User: The target is an aminoacyl-tRNA deacylase from Pseudogemmobacter, possibly just one domain of it, and the binder is a 63-residue minibinder.

Target sequence: MAATRGTDQLTRAGIPFTLHPYDYDPGAEKIGIAAAAALSLDPHLALKSLMVEVDGKPACCVIPSDASLSMKKVAAAFGGKQAAMMLPAKAEKLTGYHTGGISPFGQRRAVPTGFEASVCGAEKVWINAGQRGLLLGIAPGDALAVTGGKAVALIA

Starting binder: DEPTIKMYIKRIDGAFVVVIYFYENFLQNGGSRKSLLTLIRAIRRAIKVLEEFFKYLEERRKQ

Co-folded model of the target and the binder:
Amino acid sequence: MAATRGTDQLTRAGIPFTLHPYDYDPGAEKIGIAAAAALSLDPHLALKSLMVEVDGKPACCVIPSDASLSMKKVAAAFGGKQAAMMLPAKAEKLTGYHTGGISPFGQRRAVPTGFEASVCGAEKVWINAGQRGLLLGIAPGDALAVTGGKAVALIA
Amino acid sequence: DEPTIKMYIKRIDGAFVVVIYFYENFLQNGGSRKSLLTLIRAIRRAIKVLEEFFKYLEERRKQ
Repeated sequence: MAATRGTDQLTRAGIPFTLHPYDYDPGAEKIGIAAAAALSLDPHLALKSLMVEVDGKPACCVIPSDASLSMKKVAAAFGGKQAAMMLPAKAEKLTGYHTGGISPFGQRRAVPTGFEASVCGAEKVWINAGQRGLLLGIAPGDALAVTGGKAVALIA
Repeated sequence: DEPTIKMYIKRIDGAFVVVIYFYENFLQNGGSRKSLLTLIRAIRRAIKVLEEFFKYLEERRKQ
């Protein structure tokens, strides 16, 4: 059984989840879509975790792998005026994860977290567990509970 | 125990945030069949979380 800080957080909290290992392709242009394909998942329900800064403050956005962030919606969702993508090196340092394996769960320091509202009606979504080549399946409401996050409009 | 109960309450809250979102979506879409099905699924998930909490409380009471 694979253990990450993310899976440890869920296990300690008593949150049900499933684990889905896959062959990670470091050469893939769109890592989340490649992961969905490897697991035969709908890429709209295989979510990517993107670190952003809103008025210089870090936040985490969890959105479909086949979607892009709207920076205006991101800024509004976190109560700010301007949002931008966090640089990969900063995201790795802040979260304690590696690019391609960033999870909203078990991050080194908790940050405000938003989940794209339009997919929160699914029974299950797949989110990186905190390790390249590993997704976890979880109910959206449980993901909100664990992260203290919110269901918000985030995508273009 | 108290941390477990607090997490169940948060899970129930998360499930109902989703229900409320899709109820509003259902109204905005004029009650379309697709939006109704999505709302039903959200409600069923919320019921499942409530049932898990009830089961936990019943098992705890037996101890």

What is the site like?

Model: It combines small or nonpolar target residues, including Ala13, Ile15, Ala117, Cys120, Gly121 and Ala145, with the acidic Asp142. The binder meets them with two helices, and its Arg11 and Arg45 form salt bridges to that aspartate. All structures and outcomes here are computed predictions, with nothing measured experimentally.

User: Each trial is compared with the working design, the best so far, which is initially the starting binder. What does p.Lys10Tyr + p.Tyr21Phe + p.Lys48Glu do to it?

Model: The variant comes out behind in the prediction. Beforehand, binder Lys10 rests on target Ala145 and binder Tyr21 on target Ala117, while Lys48 has no stable partner. The variant cannot be placed reliably, so its contacts are unknown and no single swap takes the blame.

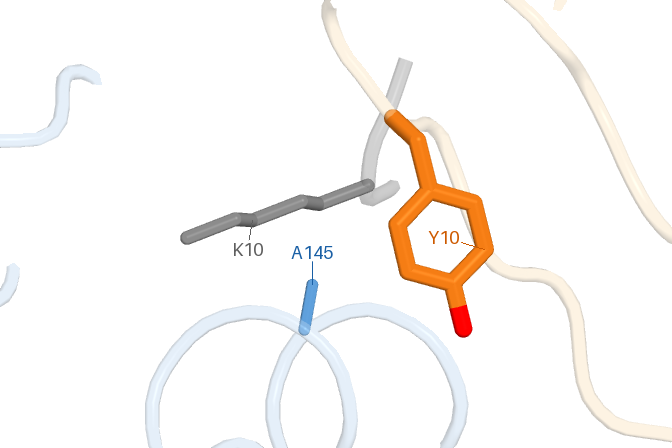
Binder p.Lys10Tyr is overlaid on the earlier pose near target Ala145, with the old side chain gray, the new one orange and the target blue. Throughout, dashed lines are the polar contacts of just the one model drawn; some don't hold up in repeat predictions, and the text doesn't count them.

User: What about p.Lys10Met + p.Arg11Tyr + p.Val18Leu?

Model: Predicted affinity falls. In the working design, binder Arg11 lies against target Ile15, Pro16 and Asp142, while binder Lys10 and Val18 meet target Ala145 and Cys120. Tyrosine cannot reproduce arginine's salt bridge, which may matter, but the swaps come together and the new pose is uncertain.

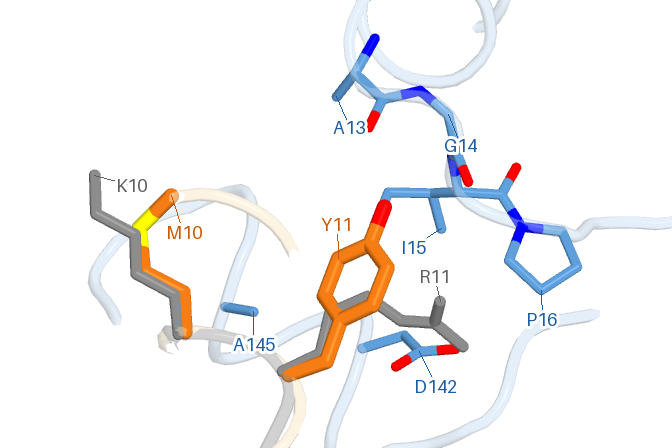
Binder p.Arg11Tyr + p.Lys10Met is overlaid on the earlier pose near target Ile15, Pro16, Asp142 and Ala145.

User: And p.Glu52Gln alone?

Model: It comes out behind in the prediction. The swap removes a negative charge from the binder's second helix, where Glu52 has no lasting contact with the target. The variant has no dependable pose, and the contacts do not explain the result.

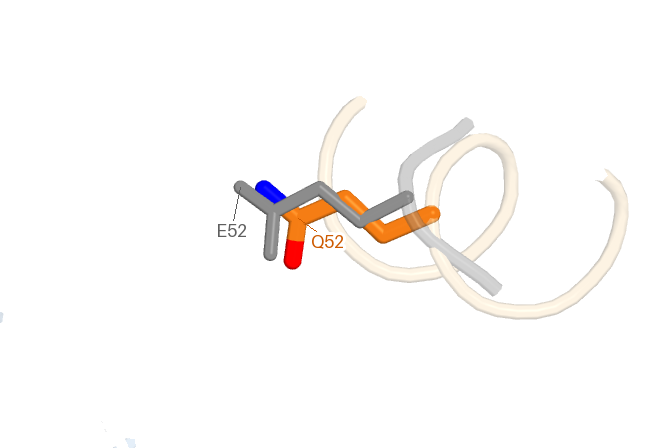
Binder p.Glu52Gln is shown with no target residue close enough to draw.

User: How does p.Pro3Glu + p.Thr4Arg + p.Gly14Val fare?

Model: Predicted affinity rises sharply, and this becomes the working design. On the first helix, binder Gly14 only grazes target Gly141 and Leu144, whereas Val14 packs against both and Ala145, plausibly filling space that glycine leaves empty. Binder Arg4 newly reaches target Ala13 and Gly14, while position 3 stays out of contact.

Elsewhere, binder Met7, Lys10 and Arg41 gain contacts, while Arg11 eases away from target Pro16 and Val18 from target Cys120. The gain cannot be assigned to any one swap.

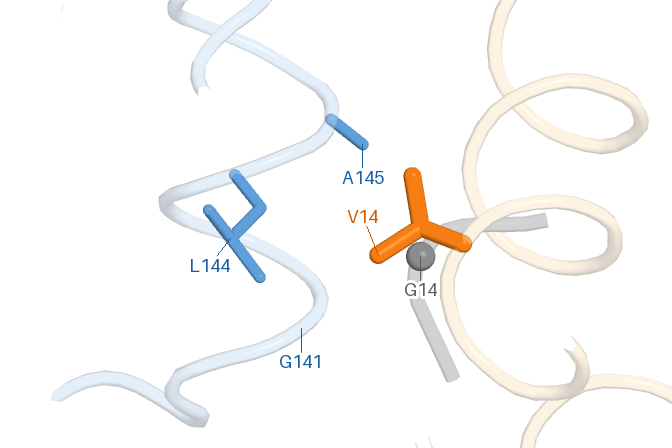
Binder p.Gly14Val is shown with target Gly141, Leu144 and Ala145.

User: What happens with p.Val18Leu + p.Arg41Asn + p.Arg44Lys?

Model: This comes out ahead in the prediction, and all three swaps carry forward. Binder Val18 only brushes target Cys120 and Leu144, but the longer Leu18 settles against Leu144. Binder Arg41 lies on target Ala122 and Glu123, whereas Asn41 just skims Gly121. Neither residue at binder position 44 holds a contact here. Better hydrophobic packing is a possible cause, though it is not isolated.

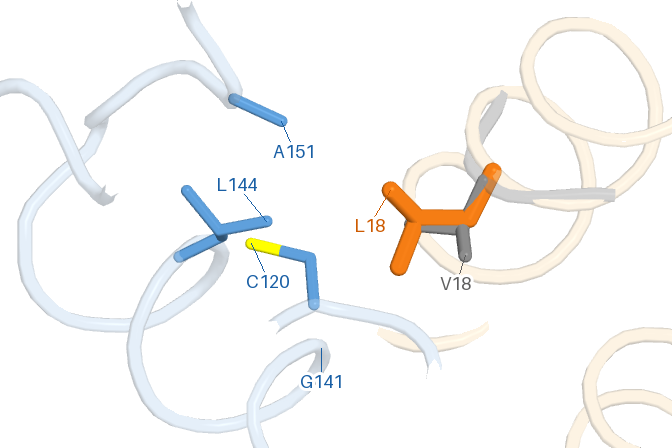
Binder p.Val18Leu is shown with target Cys120, Gly141, Leu144 and Ala151.

User: What does p.Arg45Tyr do?

Model: Predicted affinity rises, so Tyr45 joins the working design. Binder Arg45 touches target Ala139 and pairs with Asp142. Tyrosine gives up that salt bridge but lies across Ala139, Gly141 and Asp142, hydrogen bonding to the backbone of the latter two and to the aspartate side chain. A ring with a polar tip seems well suited to this exposed backbone.

Nearby, binder Thr38 now meets target Gly121, and binder Asn41 hydrogen bonds to that glycine's backbone. Binder Arg11 loses its packing against target Asp142 but keeps the salt bridge.

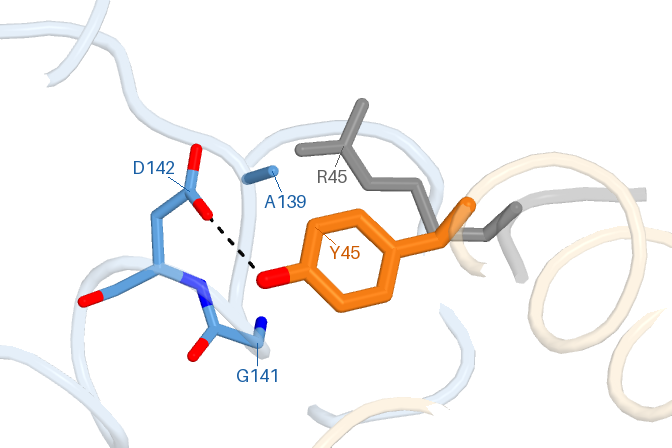
Binder p.Arg45Tyr is shown with target Ala139, Gly141 and Asp142.

User: And p.Thr38Arg?

Model: Predicted affinity is essentially unchanged, so Thr38 stays. Either side chain rests on target Gly121. Binder Asn41 gains contact with target Ala122, while a salt bridge that the working design now has between binder Lys44 and target Glu123 disappears. The added length and charge bring no evident benefit.

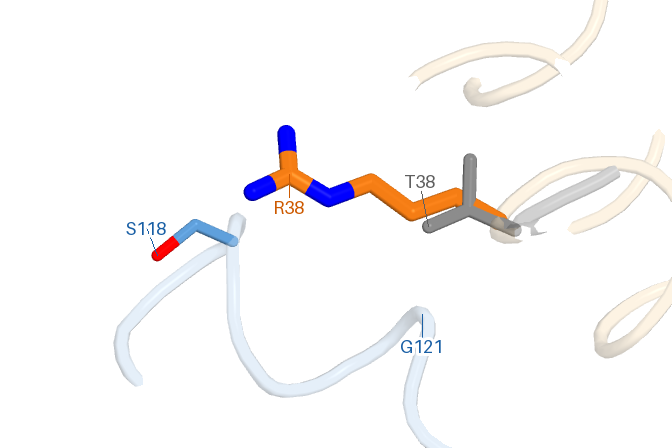
Binder p.Thr38Arg is shown with target Ser118 and Gly121.

User: What comes of p.Ala46Leu?

Model: The prediction is about level, and the swap is not kept. Although it neighbours binder Tyr45, position 46 makes no consistent target contact as alanine or leucine, so the extra bulk probably adds nothing to the interface.

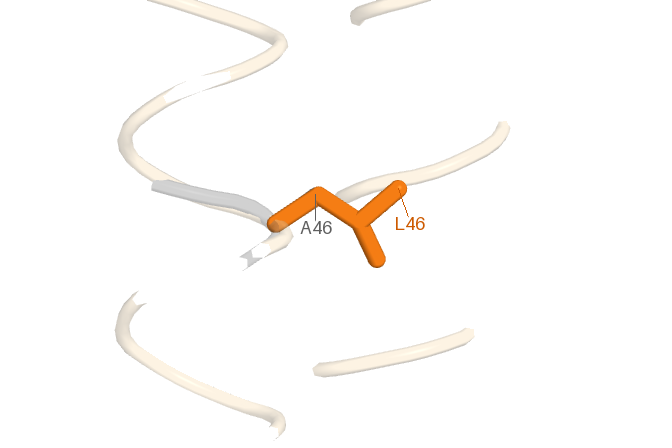
Binder p.Ala46Leu is shown with no target residue within drawing range.

User: How about p.Tyr8Asn + p.Ile20Thr + p.Thr38Ala?

Model: Predicted affinity holds steady, and the working design stands. Binder positions 8 and 20 are off the interface before and after, and Ala38 meets target Gly121 as threonine does. Binder Asn41 picks up target Ala122, while binder Arg11 loses target Ala145 and Lys44 loses its salt bridge, with no clear net effect.

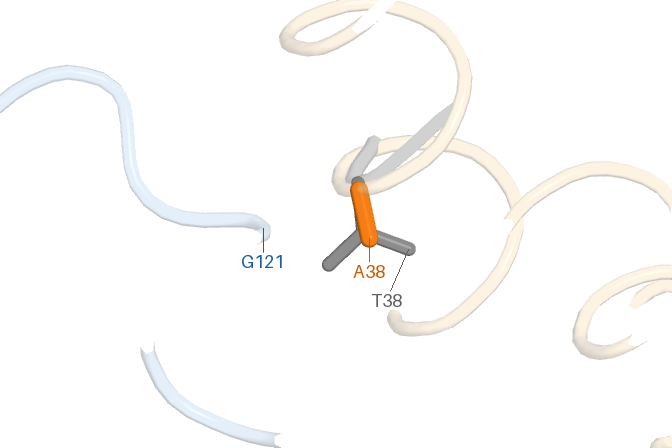
Binder p.Thr38Ala is shown with target Gly121.

User: What does p.Lys10Ile change?

Model: It makes no real difference to predicted affinity, and Lys10 remains. Isoleucine leans on target Ala145 just as lysine does, suggesting that this contact uses the side chain's carbon atoms and does not need its charge.

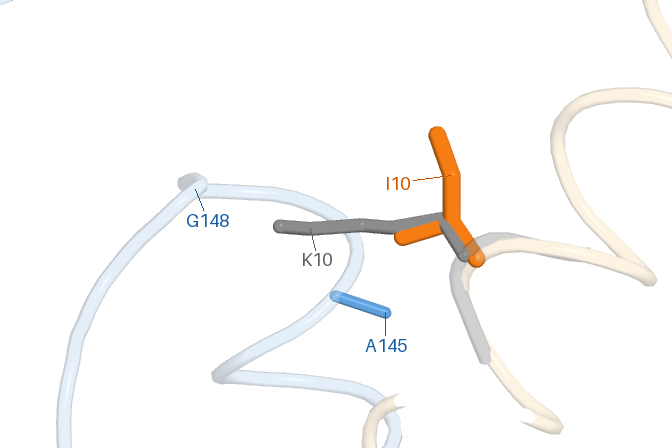
Binder p.Lys10Ile is shown with target Ala145 and Gly148.

User: And p.Lys10Gln + p.Tyr21Phe + p.Thr38Ser?

Model: This trial roughly ties in the prediction and is set aside. The new residues keep their respective target partners, Ala145, Ala117 and Gly121, and binder Asn41 adds target Ala122. The hydroxyl of binder Tyr21 appears dispensable in this setting.

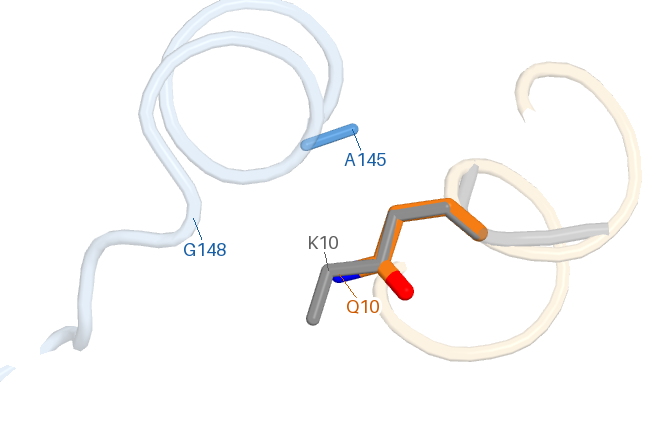
Binder p.Lys10Gln is shown with target Ala145 and Gly148.

User: How does p.Arg4Glu + p.Met7Phe + p.Tyr21His compare?

Model: It comes out behind in the prediction. Binder Arg4 hydrogen bonds to the backbone of target Arg12 and covers Ala13 and Gly14, all of which Glu4 gives up. Binder Phe7 keeps methionine's target partners, Ala13, Ile15, Ala145 and Val146, but His21 scarcely reaches target Ala117. Binder Arg11 also loses target Ala145, and the Lys44 salt bridge goes. The losses at positions 4 and 21 are plausible causes, though neither is tested alone.

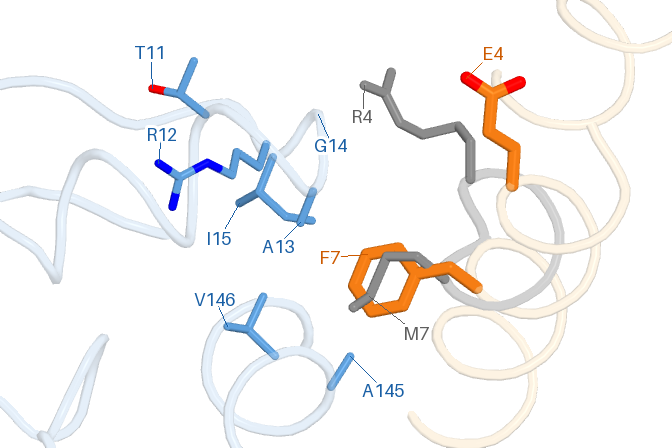
Binder p.Met7Phe + p.Arg4Glu is shown with target Arg12, Ala13, Gly14, Ile15, Ala145 and Val146.

User: What about p.Glu52Asp?

Model: Predicted affinity stays about the same, and Glu52 is retained. It only grazes target Pro16, and the shorter aspartate keeps the charge without that touch, which therefore seems to matter little.

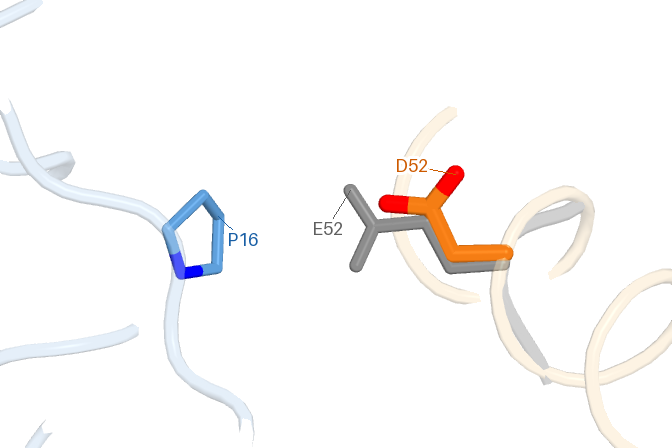
Binder p.Glu52Asp is shown with target Pro16.

User: What follows from p.Asn41Leu + p.Tyr45Ile + p.Glu52Leu?

Model: Predicted affinity falls steeply. In the working design, binder Asn41 hydrogen bonds to target Gly121 and binder Tyr45 to target Gly141 and Asp142, with Glu52 at the fringe. Leucine and isoleucine side chains cannot make such bonds. That may contribute, but there is no trustworthy pose for the variant, and the swaps cannot be separated.

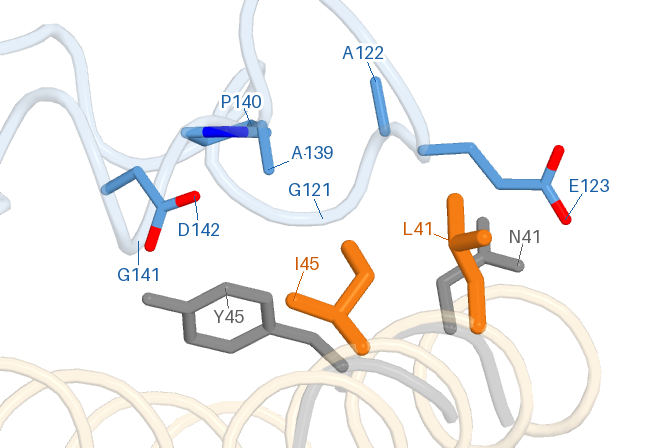
Binder p.Tyr45Ile + p.Asn41Leu is overlaid on the earlier pose near target Gly121, Glu123, Ala139, Gly141 and Asp142.

User: And p.Arg4Lys + p.Arg11Leu + p.Leu18Val?

Model: The variant comes out far behind in the prediction. It alters the binder residue that bonds to target Arg12, removes a charge paired with target Asp142, and shortens the side chain resting on target Leu144. Any of these could hurt, and the placement is too uncertain to show new contacts.

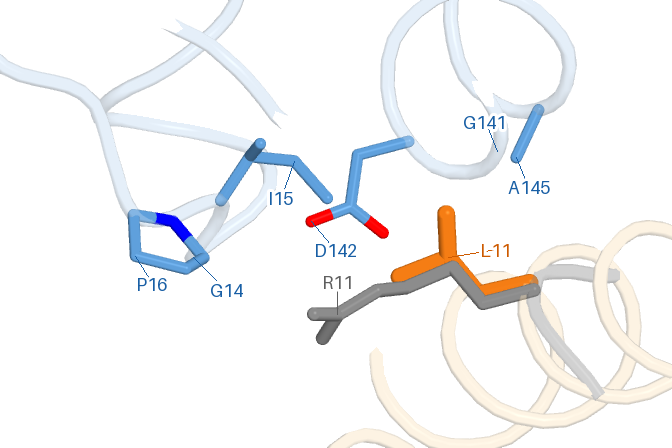
Binder p.Arg11Leu is overlaid on the earlier pose near target Ile15, Asp142 and Ala145.

User: What does p.Arg11Val do alone?

Model: There is a large fall in predicted affinity. Binder Val11 still touches target Ala145 but lacks arginine's contact with Ile15 and its salt bridge to Asp142. Binder Arg4 also slips off target Ala13 and Gly14, and binder Asn41 loses its backbone hydrogen bond. This isolates position 11, where arginine's reach and charge probably help seat the whole binder.

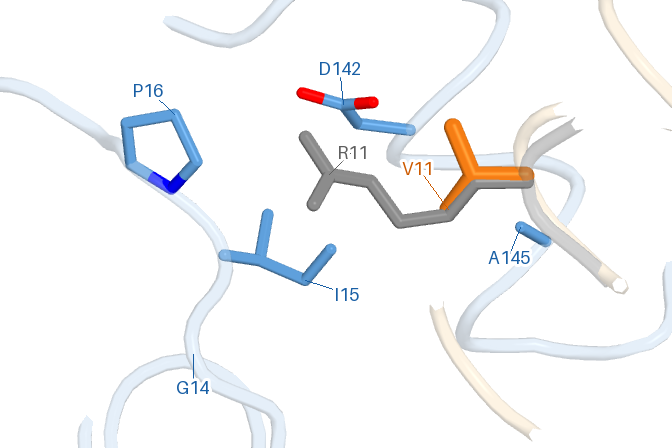
Binder p.Arg11Val is shown with target Ile15, Pro16, Asp142 and Ala145.

User: How does p.Asp13Glu + p.Thr38Ala + p.Asn41Tyr fare?

Model: It is about even in the prediction, leaving the working design in place. Binder position 13 stays out of contact, and Ala38 still meets target Gly121. Binder Tyr41 loses asparagine's hydrogen bond but lies against target Ala122 and Glu123, so that bond appears replaceable.

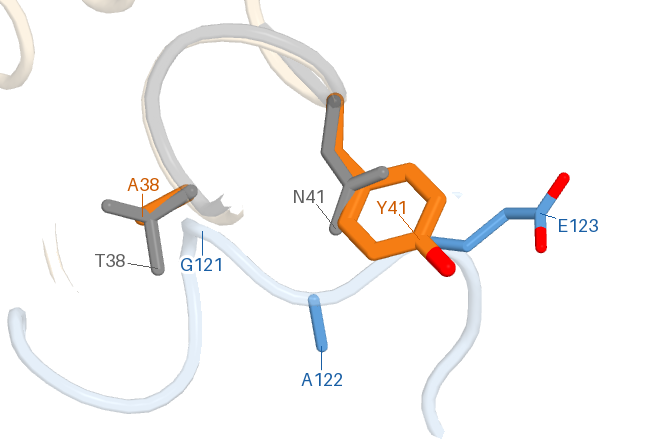
Binder p.Asn41Tyr + p.Thr38Ala is shown with target Gly121, Ala122 and Glu123.

User: Which design is best overall?

Model: It is the one carrying p.Pro3Glu + p.Thr4Arg + p.Gly14Val + p.Val18Leu + p.Arg41Asn + p.Arg44Lys + p.Arg45Tyr. It comes out far ahead of the start in the prediction, with a confidently modelled interface.

Final binder: DEERIKMYIKRIDVAFVLVIYFYENFLQNGGSRKSLLTLINAIKYAIKVLEEFFKYLEERRKQ

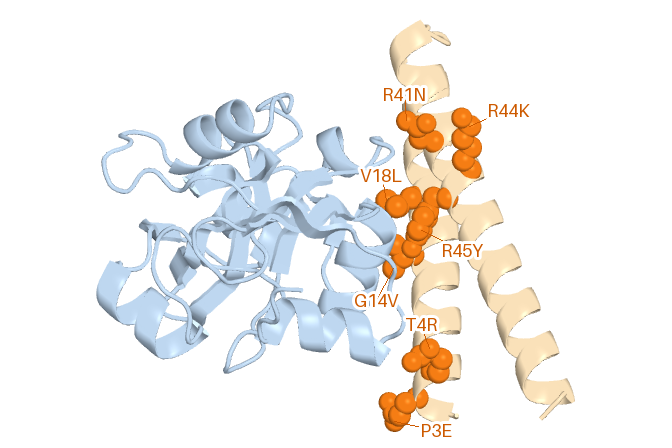
The whole final complex shows the target in pale blue and the binder in pale orange, with side chains that differ from the start as orange spheres.

User: What does this target want from a binder?

Model: The predictions most clearly favor a long, positive arginine at binder position 11 and a hydrogen-bonding tyrosine at 45, both engaging target Asp142 and each supported by a single swap. On the weaker evidence of grouped swaps, they favor nonpolar Val14 and Leu18 against target Leu144, and Arg4 reaching the backbone of target Arg12.

Binder Met7, Tyr21 and Phe22 extend the packing, with phenylalanine tolerated at 21 and position 22 untested. Binder positions 10 and 38 accept varied side chains, 41 takes asparagine or tyrosine, and the Lys44 salt bridge seems optional.

The predictions argue against a short, nonpolar side chain at binder position 11. Less certainly, they discourage an acid at 4, histidine at 21, and replacing the hydrogen-bonding residues at 41 and 45 together with aliphatic ones.